The target was a MarR family winged helix-turn-helix transcriptional regulator from Evtepia sp.

Target sequence: MYDQILLPTDGDACIKLIYACQILTKQYRSVLEEVGTAYHVSENELRVLVCLSVYPEVHTQKDLQATGLPLSISSICRMTDALRKKGYLTTTLDPHDRRSWIIHLEERGSALAHTFQEALHQRMETVFQRIPGFDRQDFVGTLVQIAEEVQCLEQEI

Starting binder: SLLFLFFDYDYDYDFDFPPDDYDDPDVRVFIYVSVNLHELFMFLALFLGGGDEELAQELAREFARILRRFQRSFFRRFAARKRARQ

Nothing was measured in the lab: the structures were computed, and each effect was judged from the predicted interface.

The first design put F43->Y/R61->A into the starting binder, and the predicted result was a loss of binding. In the binder's second helix, tyrosine kept the phenylalanine's contacts with target L24, Y28, L120 and M124, but brought a hydroxyl into largely hydrophobic surroundings. In the third helix, alanine gave up the salt bridge to target E57. Either could have been responsible, and both were discarded.

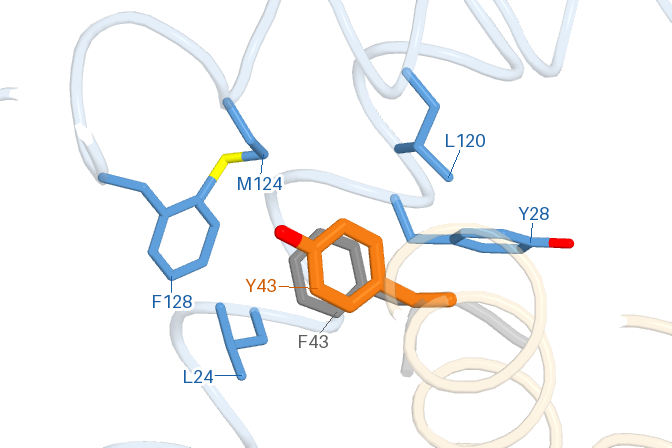
F43->Y among target L24, Y28, L120, M124 and F128, with the old side chain gray, the new one orange and target residues blue. Here and below, any dashes link polar atoms that lie close in one sampled model; the description keeps to bonds found in a majority of the models.

Against the starting binder, D12->S was predicted to leave binding about the same. This loop aspartate had no steady partner, and serine only grazed target N44, so little seemed at stake. The aspartate stayed.

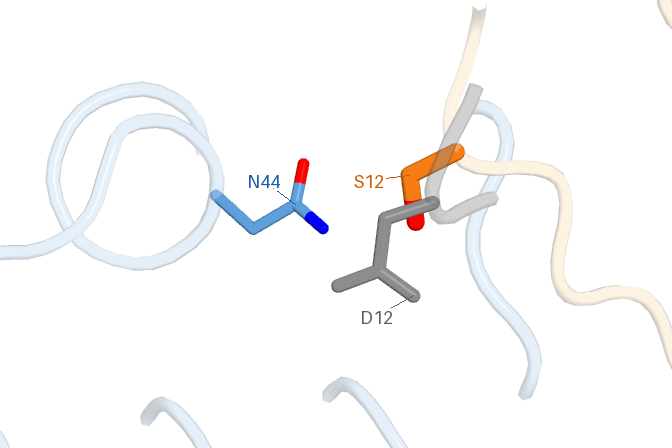
D12->S near target N44.

With F15->M, predicted binding went up. Both side chains lay against target P70 from a binder loop. Flexible methionine may have fitted the proline ring more comfortably, though the contacts alone did not explain the gain. This became the best design so far.

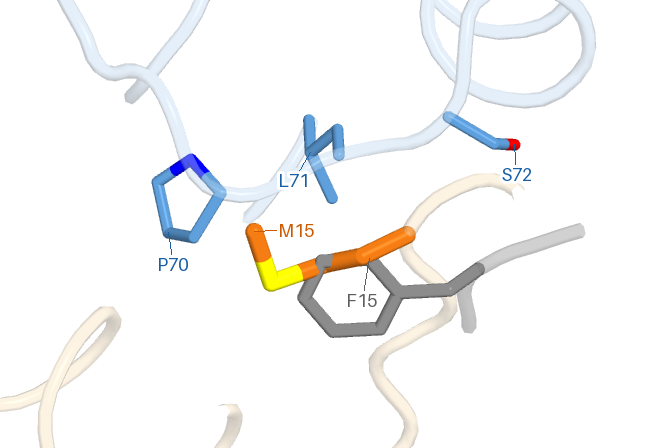
F15->M beside target P70, L71 and S72.

Adding M42->L/Q57->R gave a predicted loss of binding. Leucine in the second helix met the same target residues as methionine, Y28, V54 and Y55, although its branched shape may have suited them less well. Arginine in the third helix kept the glutamine's contact with target P56 but lost V54. The two effects could not be separated, and neither mutation was kept.

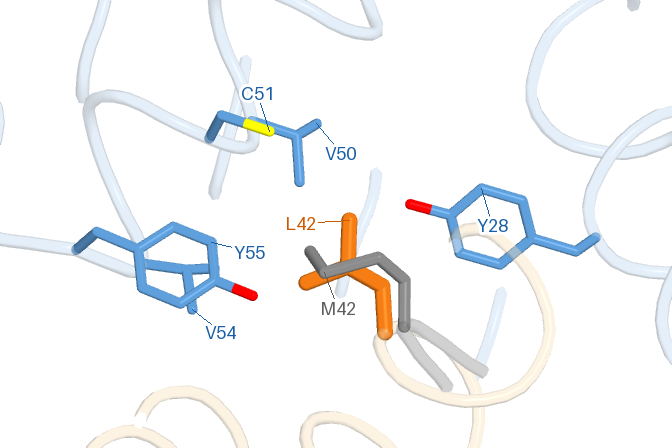
M42->L among target Y28, V50, C51, V54 and Y55.

Against the best design so far, F7->L/L40->M/A64->I was predicted to make a much poorer binder. The loop residue F7 had only brushed target Q22. In the second helix, L40 had rested against target C21, L24 and T25, whereas methionine reached only C21, and binder L44 lost target L143. Isoleucine in the third helix still met target Y55 and T67, but may have crowded a spot that suited alanine. Poorer packing at 40 or 64 seemed the likeliest cause, and the set was dropped.

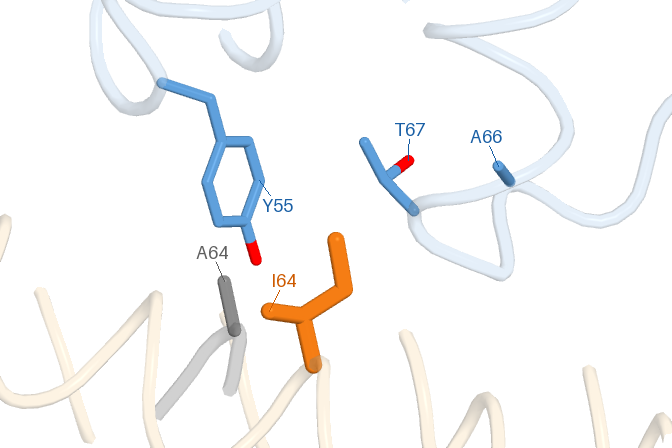
A64->I beside target Y55, A66 and T67.

With F6->M/Y32->D/E39->Q, predicted binding stayed flat. The loop residue at 6 lost target Y19, and position 32 in the second helix lost a faint contact with target Q22. Further along that helix, glutamine replaced the salt bridges to target R29 and R47 with a hydrogen bond to R47, suggesting that a neutral polar group could serve here. None was carried forward.

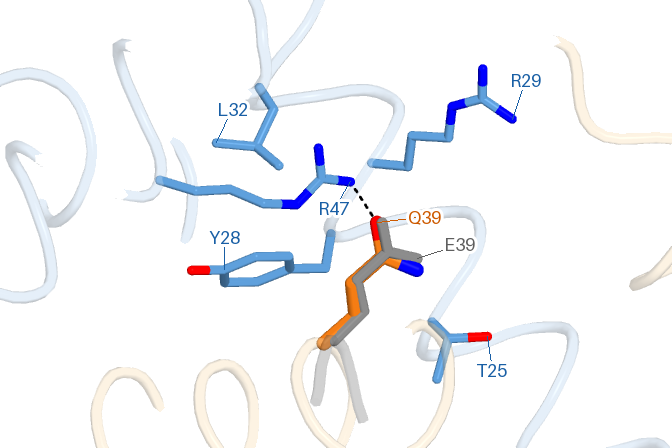
E39->Q among target T25, Y28, R29, L32 and R47.

When the binder took on N36->F/E39->D, both in the second helix, the prediction was an improvement in binding. Asparagine had hydrogen-bonded to target T25 and R29, whereas phenylalanine spread over C21, Q22 and T25. The shorter acid at 39 kept its salt bridge to target R47 but lost R29, and binder M42 gained target V50. Added nonpolar contact was a plausible reason, though neither mutation was tried alone. Both entered the best design so far.

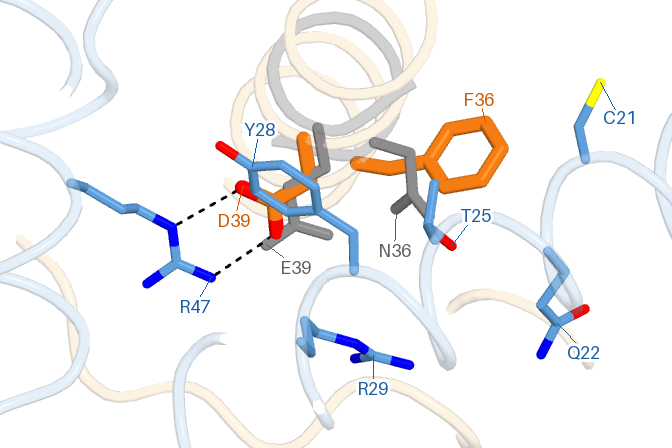
N36->F/E39->D with target C21, Q22, T25, Y28, R29 and R47.

D8->S was predicted to leave the binder essentially unchanged. The loop aspartate had only skimmed target Q22, K26 and R29, and serine found no steady partner. Nearby binder residues picked up contacts without evident benefit, and the mutation was set aside.

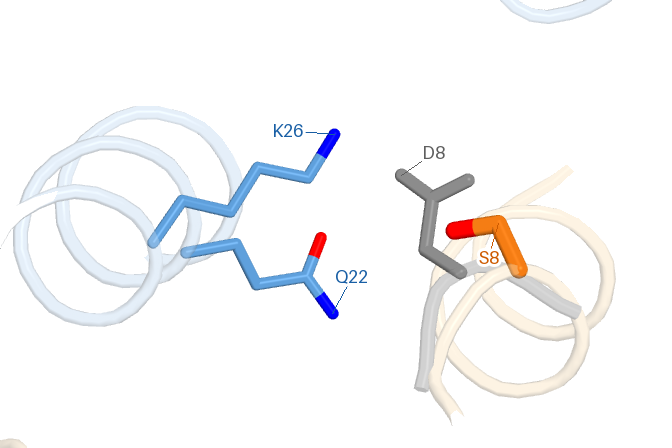
D8->S near target Q22 and K26.

With Y13->R/F36->M, computed binding held level. The loop tyrosine's hydrogen bonds to target N44 and R47 disappeared, and methionine in the second helix retained only target T25. Those losses might have been expected to cost something, so an aromatic ring did not appear essential at either position. Y13 and F36 remained.

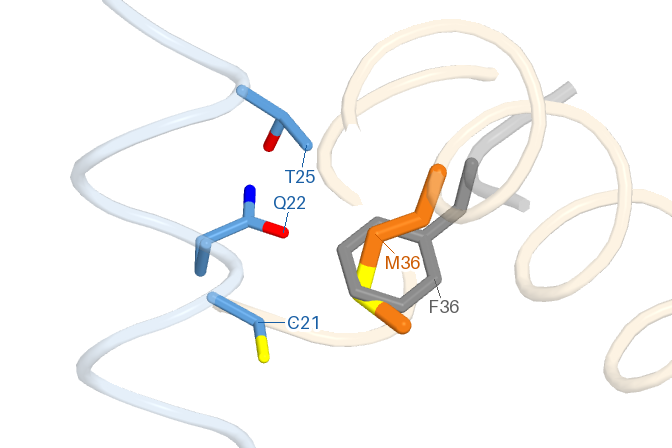
F36->M beside target C21, Q22 and T25.

Introducing V35->E/F47->T/G51->R brought a predicted improvement in binding. In the second helix, glutamate met target P70 as valine had, while threonine kept target M124 and F128 and exchanged R136 for L120. The glycine in the following loop had made no steady contact, but arginine formed salt bridges with target E118 and E125 and lay against H121.

The binder also shifted, with its D39 regaining target R29 and its D14 and D16 losing hydrogen bonds to target S72 and Q65, respectively. A positive charge meeting an acidic patch was the most appealing explanation, but the credit belonged to the set, which became the best design so far.

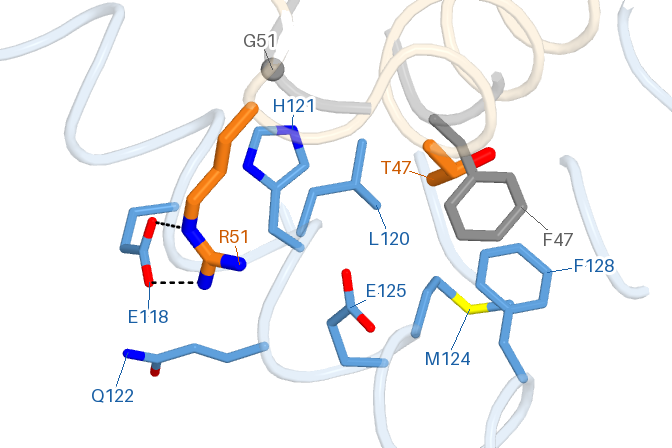
F47->T/G51->R with target E118, L120, H121, Q122, M124, E125 and F128.

Against that design, F7->M was predicted to bind much the same. Neither side chain at this loop position made steady contact with the target, which probably explained the indifference. F7 was retained.

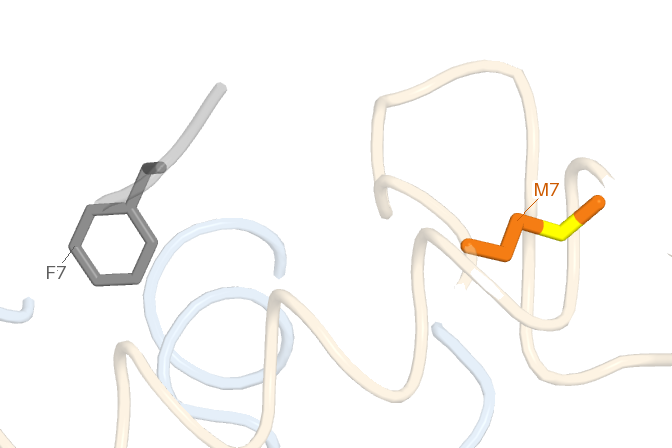
F7->M, with the old binder laid onto the new pose and no target residue close enough to draw.

With F6->Y/L59->M, predicted binding was again flat. Tyrosine in the loop lost the phenylalanine's contact with target E57, which seemed dispensable, and position 59 in the third helix had no steady partner before or after. Neither mutation was adopted.

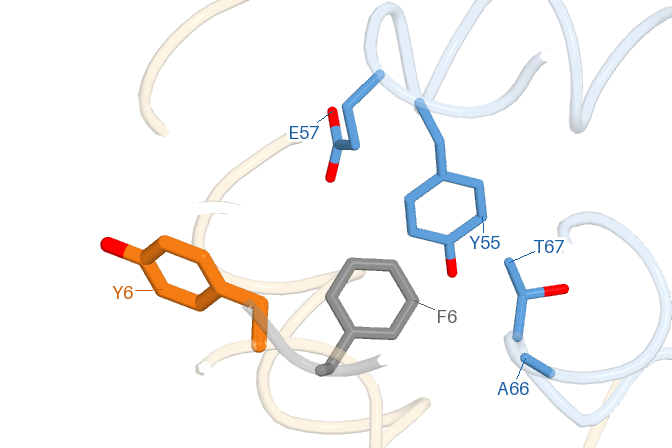
F6->Y near target Y55, E57, A66 and T67.

Taking on L2->F/D39->Y produced no real change in predicted binding. Position 2, in a loop, stayed clear of the target. In the second helix, tyrosine gave up the salt bridges to target R29 and R47, but hydrogen-bonded to E43 and R47 and lay along T25, Y28, R29 and L32. Binder D14 also recovered hydrogen bonds around target S72. These gains may have offset the lost charge pairing, and the design was not pursued.

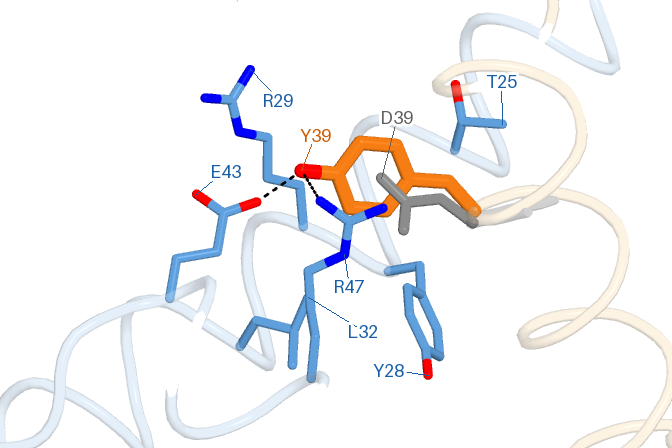
D39->Y among target T25, Y28, R29, L32, E43 and R47.

F7->Y/A60->Y was predicted to leave a poorer binder than the best design so far. Loop position 7 remained out of contact. In the third helix, tyrosine kept alanine's backbone hydrogen bond to target Y55 and reached V54, but binder M42 lost both of those residues and binder R61 lost Y55. The large ring probably displaced its neighbors, and the pair was dropped.

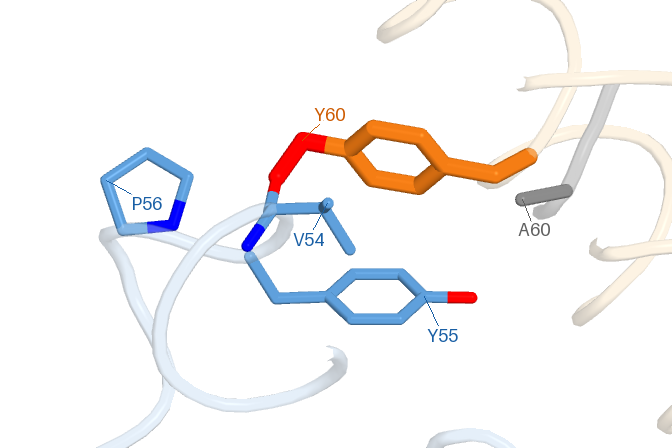
A60->Y beside target V54, Y55 and P56.

With D14->L/R68->V, predicted binding held steady. Neither loop residue at 14 engaged the target consistently. In the third helix, arginine had only grazed target A66, and valine was similarly loose against A66, T67 and G68. Both positions seemed peripheral and were left as they were.

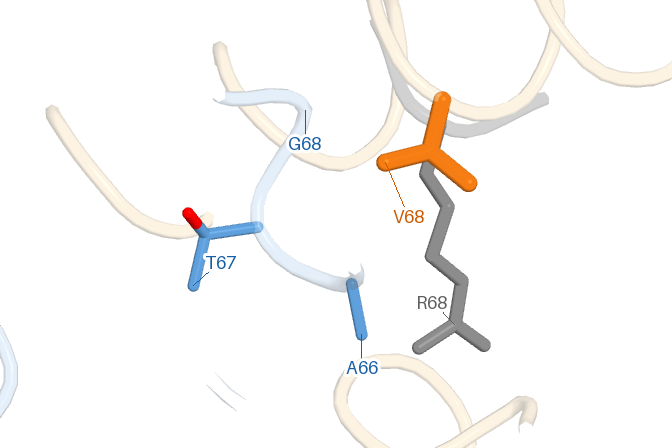
R68->V near target A66, T67 and G68.

The best design overall carried F15->M/V35->E/N36->F/E39->D/F47->T/G51->R. It was predicted to bind far better than the starting binder, with a confidently modelled interface.

Final binder: SLLFLFFDYDYDYDMDFPPDDYDDPDVRVFIYVSEFLHDLFMFLALTLGGRDEELAQELAREFARILRRFQRSFFRRFAARKRARQ

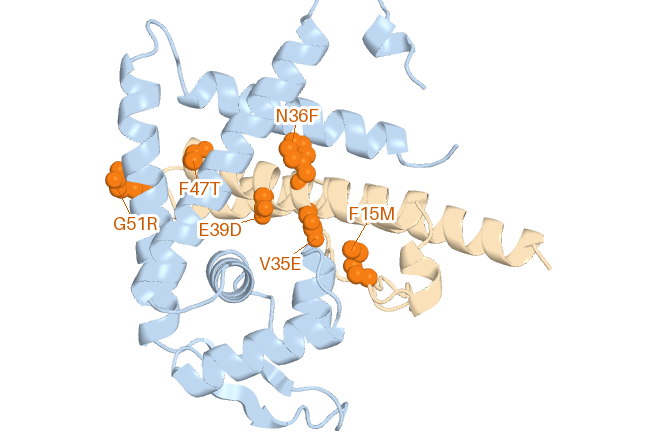
The final complex, with the target pale blue, the binder pale orange and side chains that differ from the start as orange spheres.

For this target, the predictions favored a largely nonpolar face on the binder's second helix: F43 against target L24, Y28, L120 and M124, M42 against Y28, V50, V54 and Y55, L40 at C21, L46 at L120, and L48 at F139 and V140. Phenylalanine or methionine served at 36, over target T25, and threonine sufficed at 47. In the loop, methionine was preferred to phenylalanine at 15, against target P70.

Around that core, the predictions favored arginine at binder position 51 for target E118 and E125, and a hydrogen-bonding side chain at 39 for target R47, not necessarily a charged one. They also favored small residues at binder positions 60 and 64, beside target Y55. The things to avoid appeared to be bulk at those positions, substitutions at 40, 42 or 43, and loss of the salt bridge from binder R61 to target E57, though each was seen only alongside other mutations.